Nanobody mutations against a nuclear transport factor 2 family protein

The target is a nuclear transport factor 2 family protein from Azospirillum: MWEQEQLALQCCERMSRRFYWLLDRHETDQILGMVHEACTWMRAGAPHTGHEAMRRIMDGRPRDVLGRHLVCNAVAGMTGPDEIEVTFDLLYQAAPKPAEPGGPALPQPARLLSGLDRYRREGGAWTLVFKEVPPLF

The starting nanobody binder, numbered sequentially along its chain: QVQLVESGGGLVQAGGSLRLSCAASGIISSSPSGAWYRQDPGKQRALVARISFLGITIYDDSVKGRFTISRDNAKNTVHLQMNSLKPEDTAVYYCNAIVSSKAPIYWGQGTQVTVSS

Predicted structure:
Amino acid sequence: MWEQEQLALQCCERMSRRFYWLLDRHETDQILGMVHEACTWMRAGAPHTGHEAMRRIMDGRPRDVLGRHLVCNAVAGMTGPDEIEVTFDLLYQAAPKPAEPGGPALPQPARLLSGLDRYRREGGAWTLVFKEVPPLF
Amino acid sequence: QVQLVESGGGLVQAGGSLRLSCAASGIISSSPSGAWYRQDPGKQRALVARISFLGITIYDDSVKGRFTISRDNAKNTVHLQMNSLKPEDTAVYYCNAIVSSKAPIYWGQGTQVTVSS
Repeated sequence: MWEQEQLALQCCERMSRRFYWLLDRHETDQILGMVHEACTWMRAGAPHTGHEAMRRIMDGRPRDVLGRHLVCNAVAGMTGPDEIEVTFDLLYQAAPKPAEPGGPALPQPARLLSGLDRYRREGGAWTLVFKEVPPLF
Repeated sequence: QVQLVESGGGLVQAGGSLRLSCAASGIISSSPSGAWYRQDPGKQRALVARISFLGITIYDDSVKGRFTISRDNAKNTVHLQMNSLKPEDTAVYYCNAIVSSKAPIYWGQGTQVTVSS
């Protein structure tokens, strides 16, 4: 009981980190493998629901930018018998890709965002059902 | 199943205050999380304030210092205290009180806030 809850919390924290590892590498199919078919991703207050909507967001990201989303301070907690919420800080920095490998990068100022992911257990598996990551400031 | 009841909206003069409440049935969490969004005609909803299960709050820049989100765990309610209201705060406000077996999001009918100049 308690050990299973701790493992589930750690699993969901890892899933929140893995989302951005994959997002920065444009691994959309692997991301959708951990995302519930009815998941809602809130972007600028607008809901984007389902795998097709989320795929359009992820595939629409520019390829001429080098960027990293760093998930920091992730903390998971049980918010219901089959529900886990993960709260985290997200640091994002990006730059246009240099014209040549190894050339200078001119990054934009880093952005700090406040993330919230919600996971639900169905059939023994945890999947992402809600994501919202607005700017902290 | 989850039912959300928003209340506390109304008409108020600029500089006034309102307290919005969002009551959710079916919550089984001792530390509910929730959020308030606003909807302007012809626009997408926008996050106004959110409180996580840890009590971490985030606010839209336009309301920082004027609005306070809070929760009452005993009543499974999330509140938005709206002070120093401006005509720009006029909108329909929706809550999302989090914890539901149903994905993805349950929205209520909203509560109208109107701020006259």

All structures and outcomes here are computed, and no affinity has been measured.

1. What do S101G and A103I do in the binder's CDR3? Prediction: binding is improved, and this variant becomes the parent sequence. Ala103 only grazed the target, whereas Ile103 rests against its His36, Ala38, Arg120 and Val129. Gly101 gives up a backbone hydrogen bond to target Arg120. The larger hydrophobic side chain plausibly outweighs that loss, though neither mutation is tested alone.

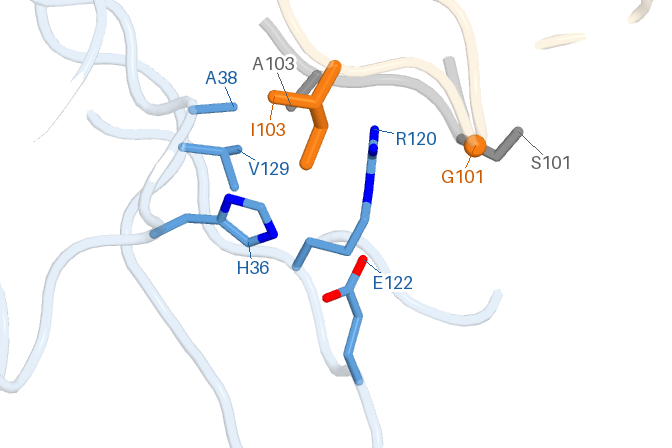
A103I and S101G near target His36, Ala38, Arg120 and Val129, with old side chains gray, new ones orange and target residues blue. Each close-up shows one of several predicted models, with close polar atoms joined by dashes; some don't hold up in repeat predictions, and the text doesn't count them.

2. How does I28L in CDR1 fare with G101D? Prediction: the pair is strongly disfavored, with no reliable binding pose, and is dropped. Binder Ile28 had no lasting contact, while Gly101 brushed target Glu83 and Arg120. Aspartate may crowd this spot or repel Glu83.

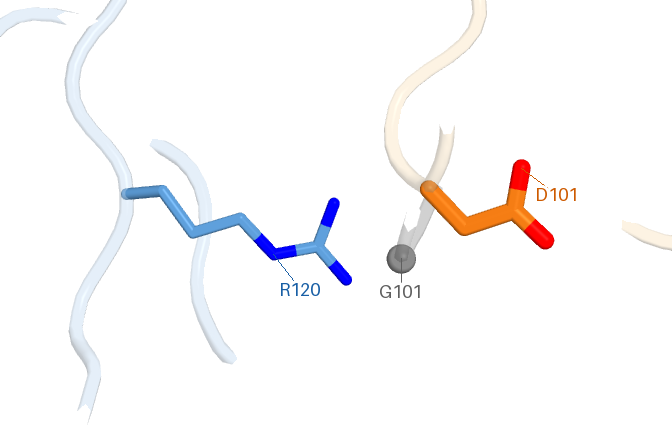
G101D beside target Arg120.

3. What about S29T in CDR1 with R50Q in CDR2? Prediction: binding is greatly reduced, no convincing pose emerges, and the parent stays. Binder Ser29 hydrogen-bonded to the backbone of target Thr79. Arg50 formed a salt bridge with target Glu132 and lay against Leu116 and Pro134. Neutral glutamine cannot keep that bridge, which may be the greater cost.

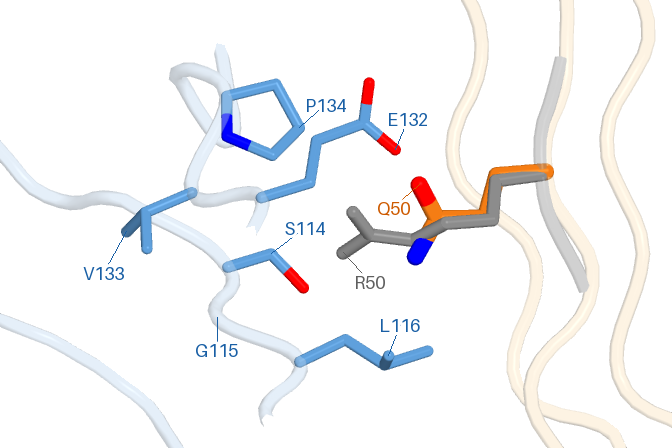
R50Q, overlaid on the parent's pose, near target Leu116, Glu132 and Pro134.

4. What follows from F53L in CDR2 and V99I in CDR3? Prediction: the calculation favors this variant, which becomes the parent. Phe53 covered target Ala76, Gly77, Thr79 and Glu85. In a shifted pose, Leu53 meets Thr79 and Arg118 and keeps the backbone bond to Glu85. Position 99, formerly just in reach of the target, bonds through its backbone to Arg118. Binder Ser52 replaces Ser33 as a partner for Glu85, so the gain may come from the whole rearrangement.

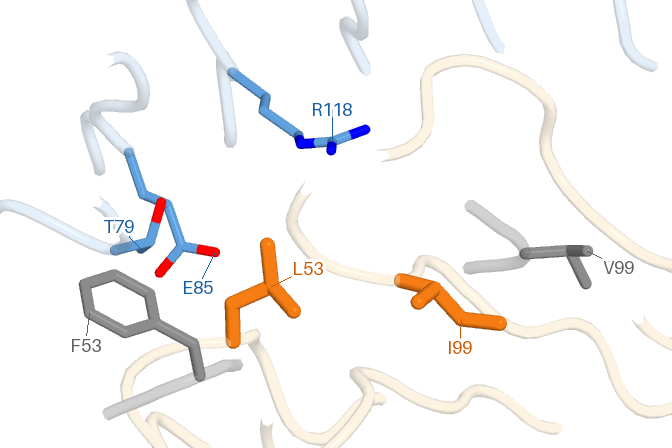
F53L and V99I near target Thr79, Glu85 and Arg118, with the old binder overlaid on the new pose.

5. How do the isomer swaps L53I and I103L compare? Prediction: they are far less likely to bind, by the model, and are discarded. Ile53 loses target Arg118, Leu103 loses His36 and Ala38, and binder Ser52 lets go of Glu85. Since size and hydrophobicity barely change, the position of the branch probably matters at one or both sites.

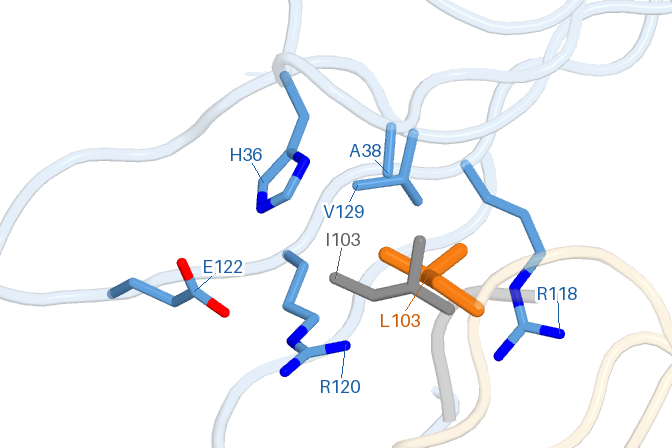
I103L near target His36, Ala38, Arg120 and Val129.

6. What happens with L53Y and L54P in CDR2? Prediction: the parent remains, as this pair is severely damaging and yields no dependable pose. Binder Leu54 lay on target Gly77, Thr79 and Glu85. Proline may distort the loop, and tyrosine may be too bulky for the place Leu53 held by Thr79 and Arg118.

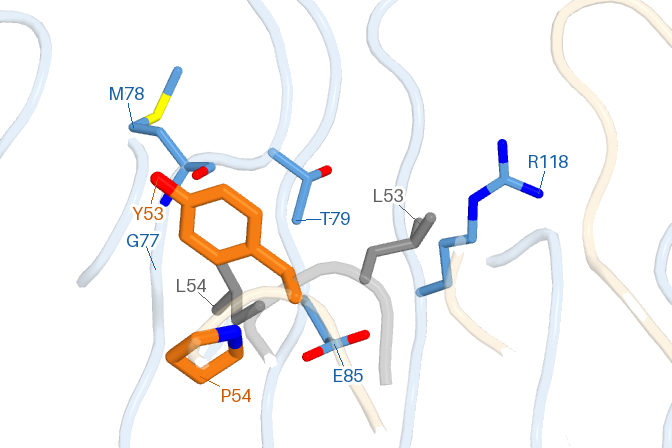
L53Y and L54P, overlaid on the parent's pose, near target Gly77, Thr79, Glu85 and Arg118.

7. And L53F with I56F, also in CDR2? Prediction: binding falls sharply, so neither is kept. Phe53 returns to target Val75, Ala76 and Gly77, the pose shifts, and binder Ser52 loses Glu85 and Leu116. Phe56 only skims target Ser114, as Ile56 skimmed Glu85 and Thr87. The ring at 53 seems to pull the binder back toward its earlier arrangement.

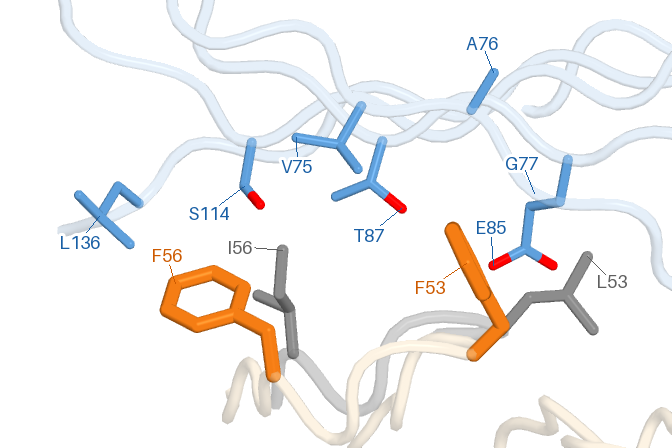
L53F and I56F near target Val75, Gly77, Glu85 and Ser114, with the old binder overlaid on the new pose.

8. What do I98M and P104E do in CDR3? Prediction: they are advantageous and carry forward. Met98 touches target Arg118 and Phe130 just as isoleucine did, and position 104 has no persistent contact before or after. The contacts do not explain the gain.

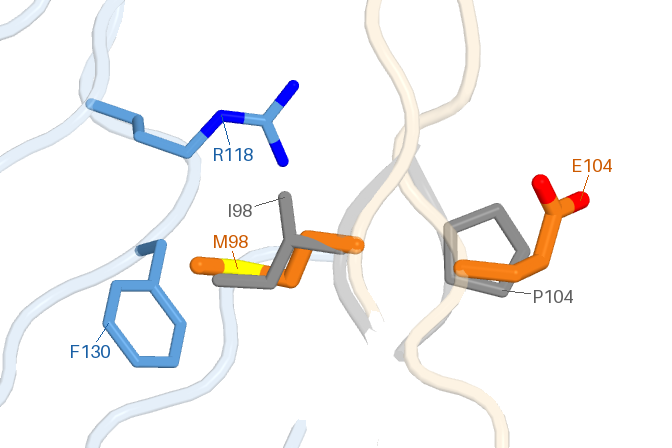
I98M and P104E, with target Arg118 and Phe130.

9. How does the binder respond to L54K and I103G? Prediction: the calculation strongly disfavors them and finds no reliable pose, leaving the parent in place. Glycine removes the side chain that covered target His36, Ala38, Arg120 and Val129. Lysine could pair with target Glu85 in principle, but may fit poorly where Leu54 nestled.

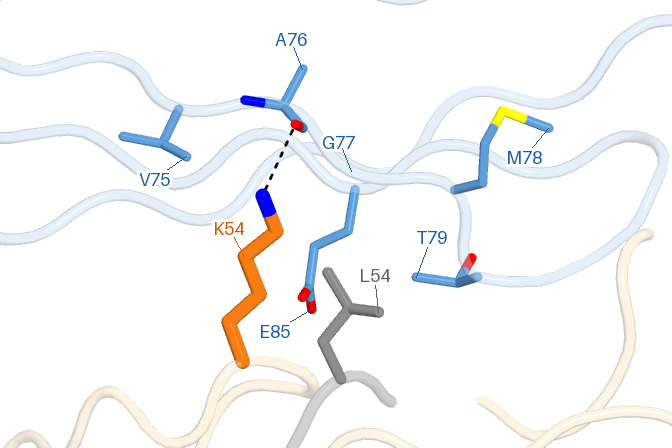
L54K near target Gly77, Thr79 and Glu85.

10. What of S52G in CDR2 with I105N in CDR3? Prediction: binding is much reduced, without a credible pose, and both are dropped. Glycine lacks the hydroxyl that bonded to target Glu85. Asparagine puts a polar amide where isoleucine lay on target Thr40 and Phe130. Either change could be responsible.

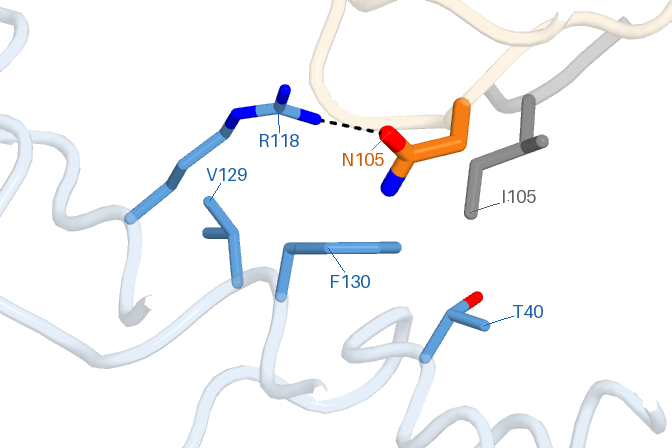
I105N near target Thr40 and Phe130.

11. How do P32I in CDR1 and I105M fare? Prediction: this variant is more likely to bind, by the model, and becomes the parent. Met105 keeps target Thr40 and Phe130 and adds Met42, suggesting that a long, flexible nonpolar chain suits this patch. Binder Lys64 also gains a bond to the backbone of target Leu136. Position 32 makes no lasting contact either way, but could act through loop shape.

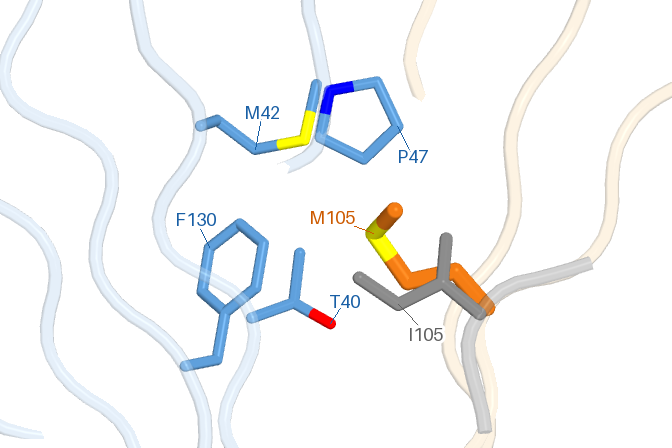
I105M near target Thr40, Met42 and Phe130.

12. What comes of R50M and S52K in CDR2? Prediction: they are highly damaging, no trustworthy pose is found, and the parent stands. Methionine, like glutamine, cannot form the salt bridge to target Glu132. Lysine may overfill the space that serine occupied between target Glu85 and Leu116.

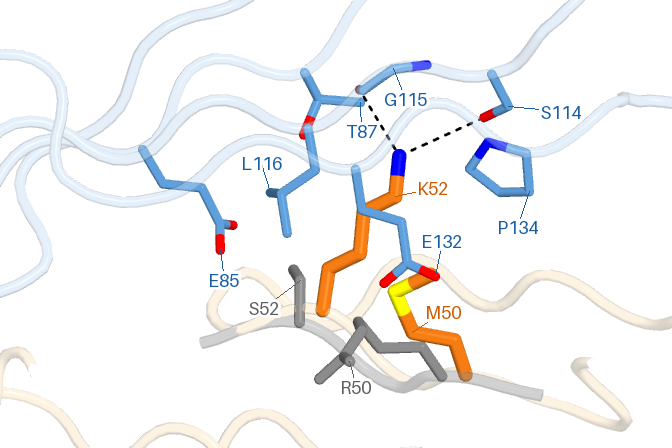
S52K and R50M near target Glu85, Leu116 and Glu132.

13. What about L54F with G101K? Prediction: binding drops steeply, no pose is well supported, and the pair is set aside. In this parent, the Gly101 backbone bonds to target Glu83 and Arg120, an approach that lysine may obstruct. A rigid ring may also be a poor substitute for Leu54 against target Gly77, Thr79 and Glu85.

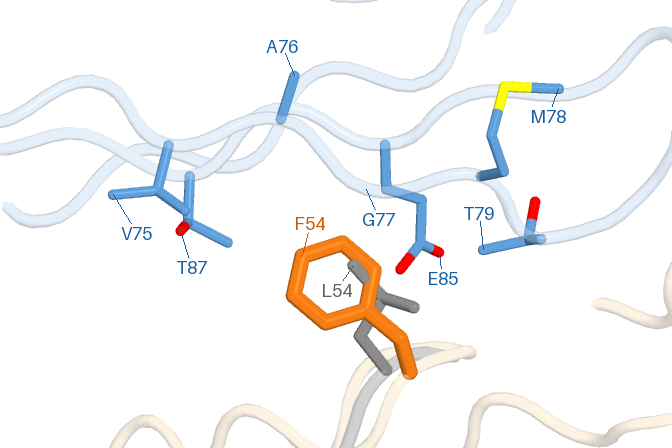
L54F near target Gly77, Thr79 and Glu85.

14. What do L53T and G101S do? Prediction: the variant is disfavored and is not kept. Thr53 adds a hydrogen bond to target Glu85 but loses Arg118. Ser101 merely brushes target Arg120, forfeiting glycine's backbone bonds, and binder Ser100 trades its bonds to Thr79 and Glu83 for one to Arg120. The new polar contacts apparently do not repay these losses.

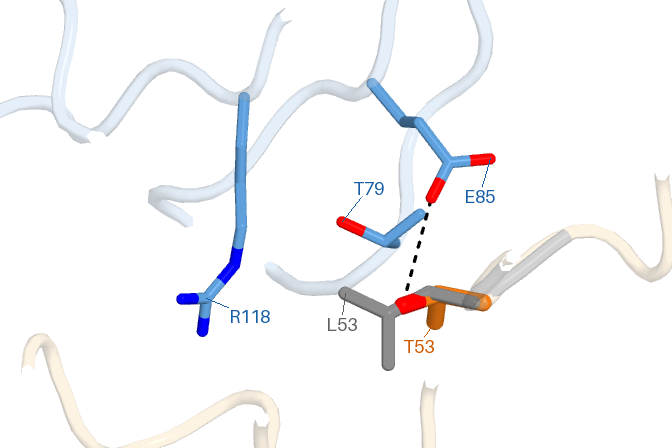
L53T near target Thr79, Glu85 and Arg118.

15. How does L54I fare with I103E? Prediction: the pair is much less likely to bind, gives no reliable pose, and is discarded. Glutamate brings charge to the partly nonpolar patch at target Ala38 and Val129, which nearby Arg120 may not offset. Isoleucine branches closer to the backbone than Leu54, possibly disturbing its bond to target Glu85.

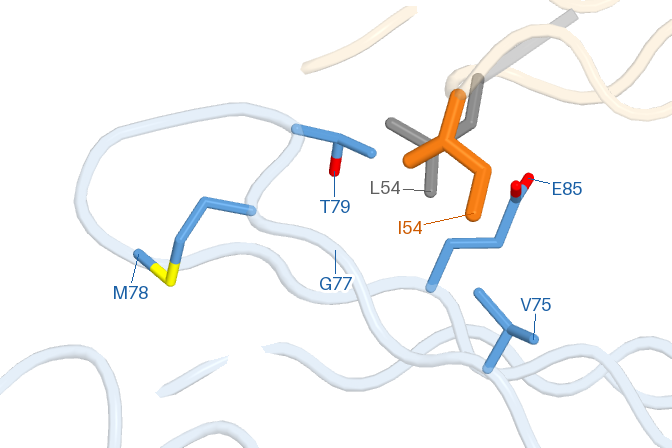
L54I near target Gly77, Thr79 and Glu85.

The best design overall is variant 11, carrying P32I, F53L, I98M, V99I, S101G, A103I, P104E and I105M. It has a confidently modelled interface and is predicted to bind far better than the start: QVQLVESGGGLVQAGGSLRLSCAASGIISSSISGAWYRQDPGKQRALVARISLLGITIYDDSVKGRFTISRDNAKNTVHLQMNSLKPEDTAVYYCNAMISGKIEMYWGQGTQVTVSS

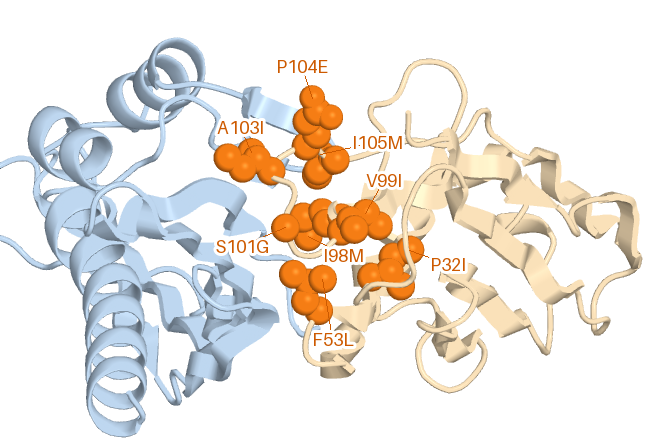
The final complex, with the target pale blue, the binder pale orange and side chains that differ from the start as orange spheres.

What does this target want? Mutations came in pairs, so preferences at single positions are inferred. In CDR2, the predictions favor Arg50 opposite target Glu132, a small hydroxyl at 52 for Glu85, and leucines at 53 and 54 that lie on Thr79 while their backbones bond to Glu85. In CDR3, they favor glycine at 101 beside target Glu83 and Arg120, isoleucine at 103 over His36, Ala38 and Val129, and methionines at 98 and 105 around Phe130. The framework, never mutated, contributes Tyr37 and Trp107 against target Met42, and Leu47 against Pro134.

The predictions argue against losing the charge at binder position 50, removing or greatly enlarging the side chain at 52, placing aromatic or beta-branched residues at 53 or 54, adding a side chain at 101, or making 103 or 105 polar. Hydrophobicity alone seems insufficient, since even variants that exchange leucine and isoleucine are disfavored.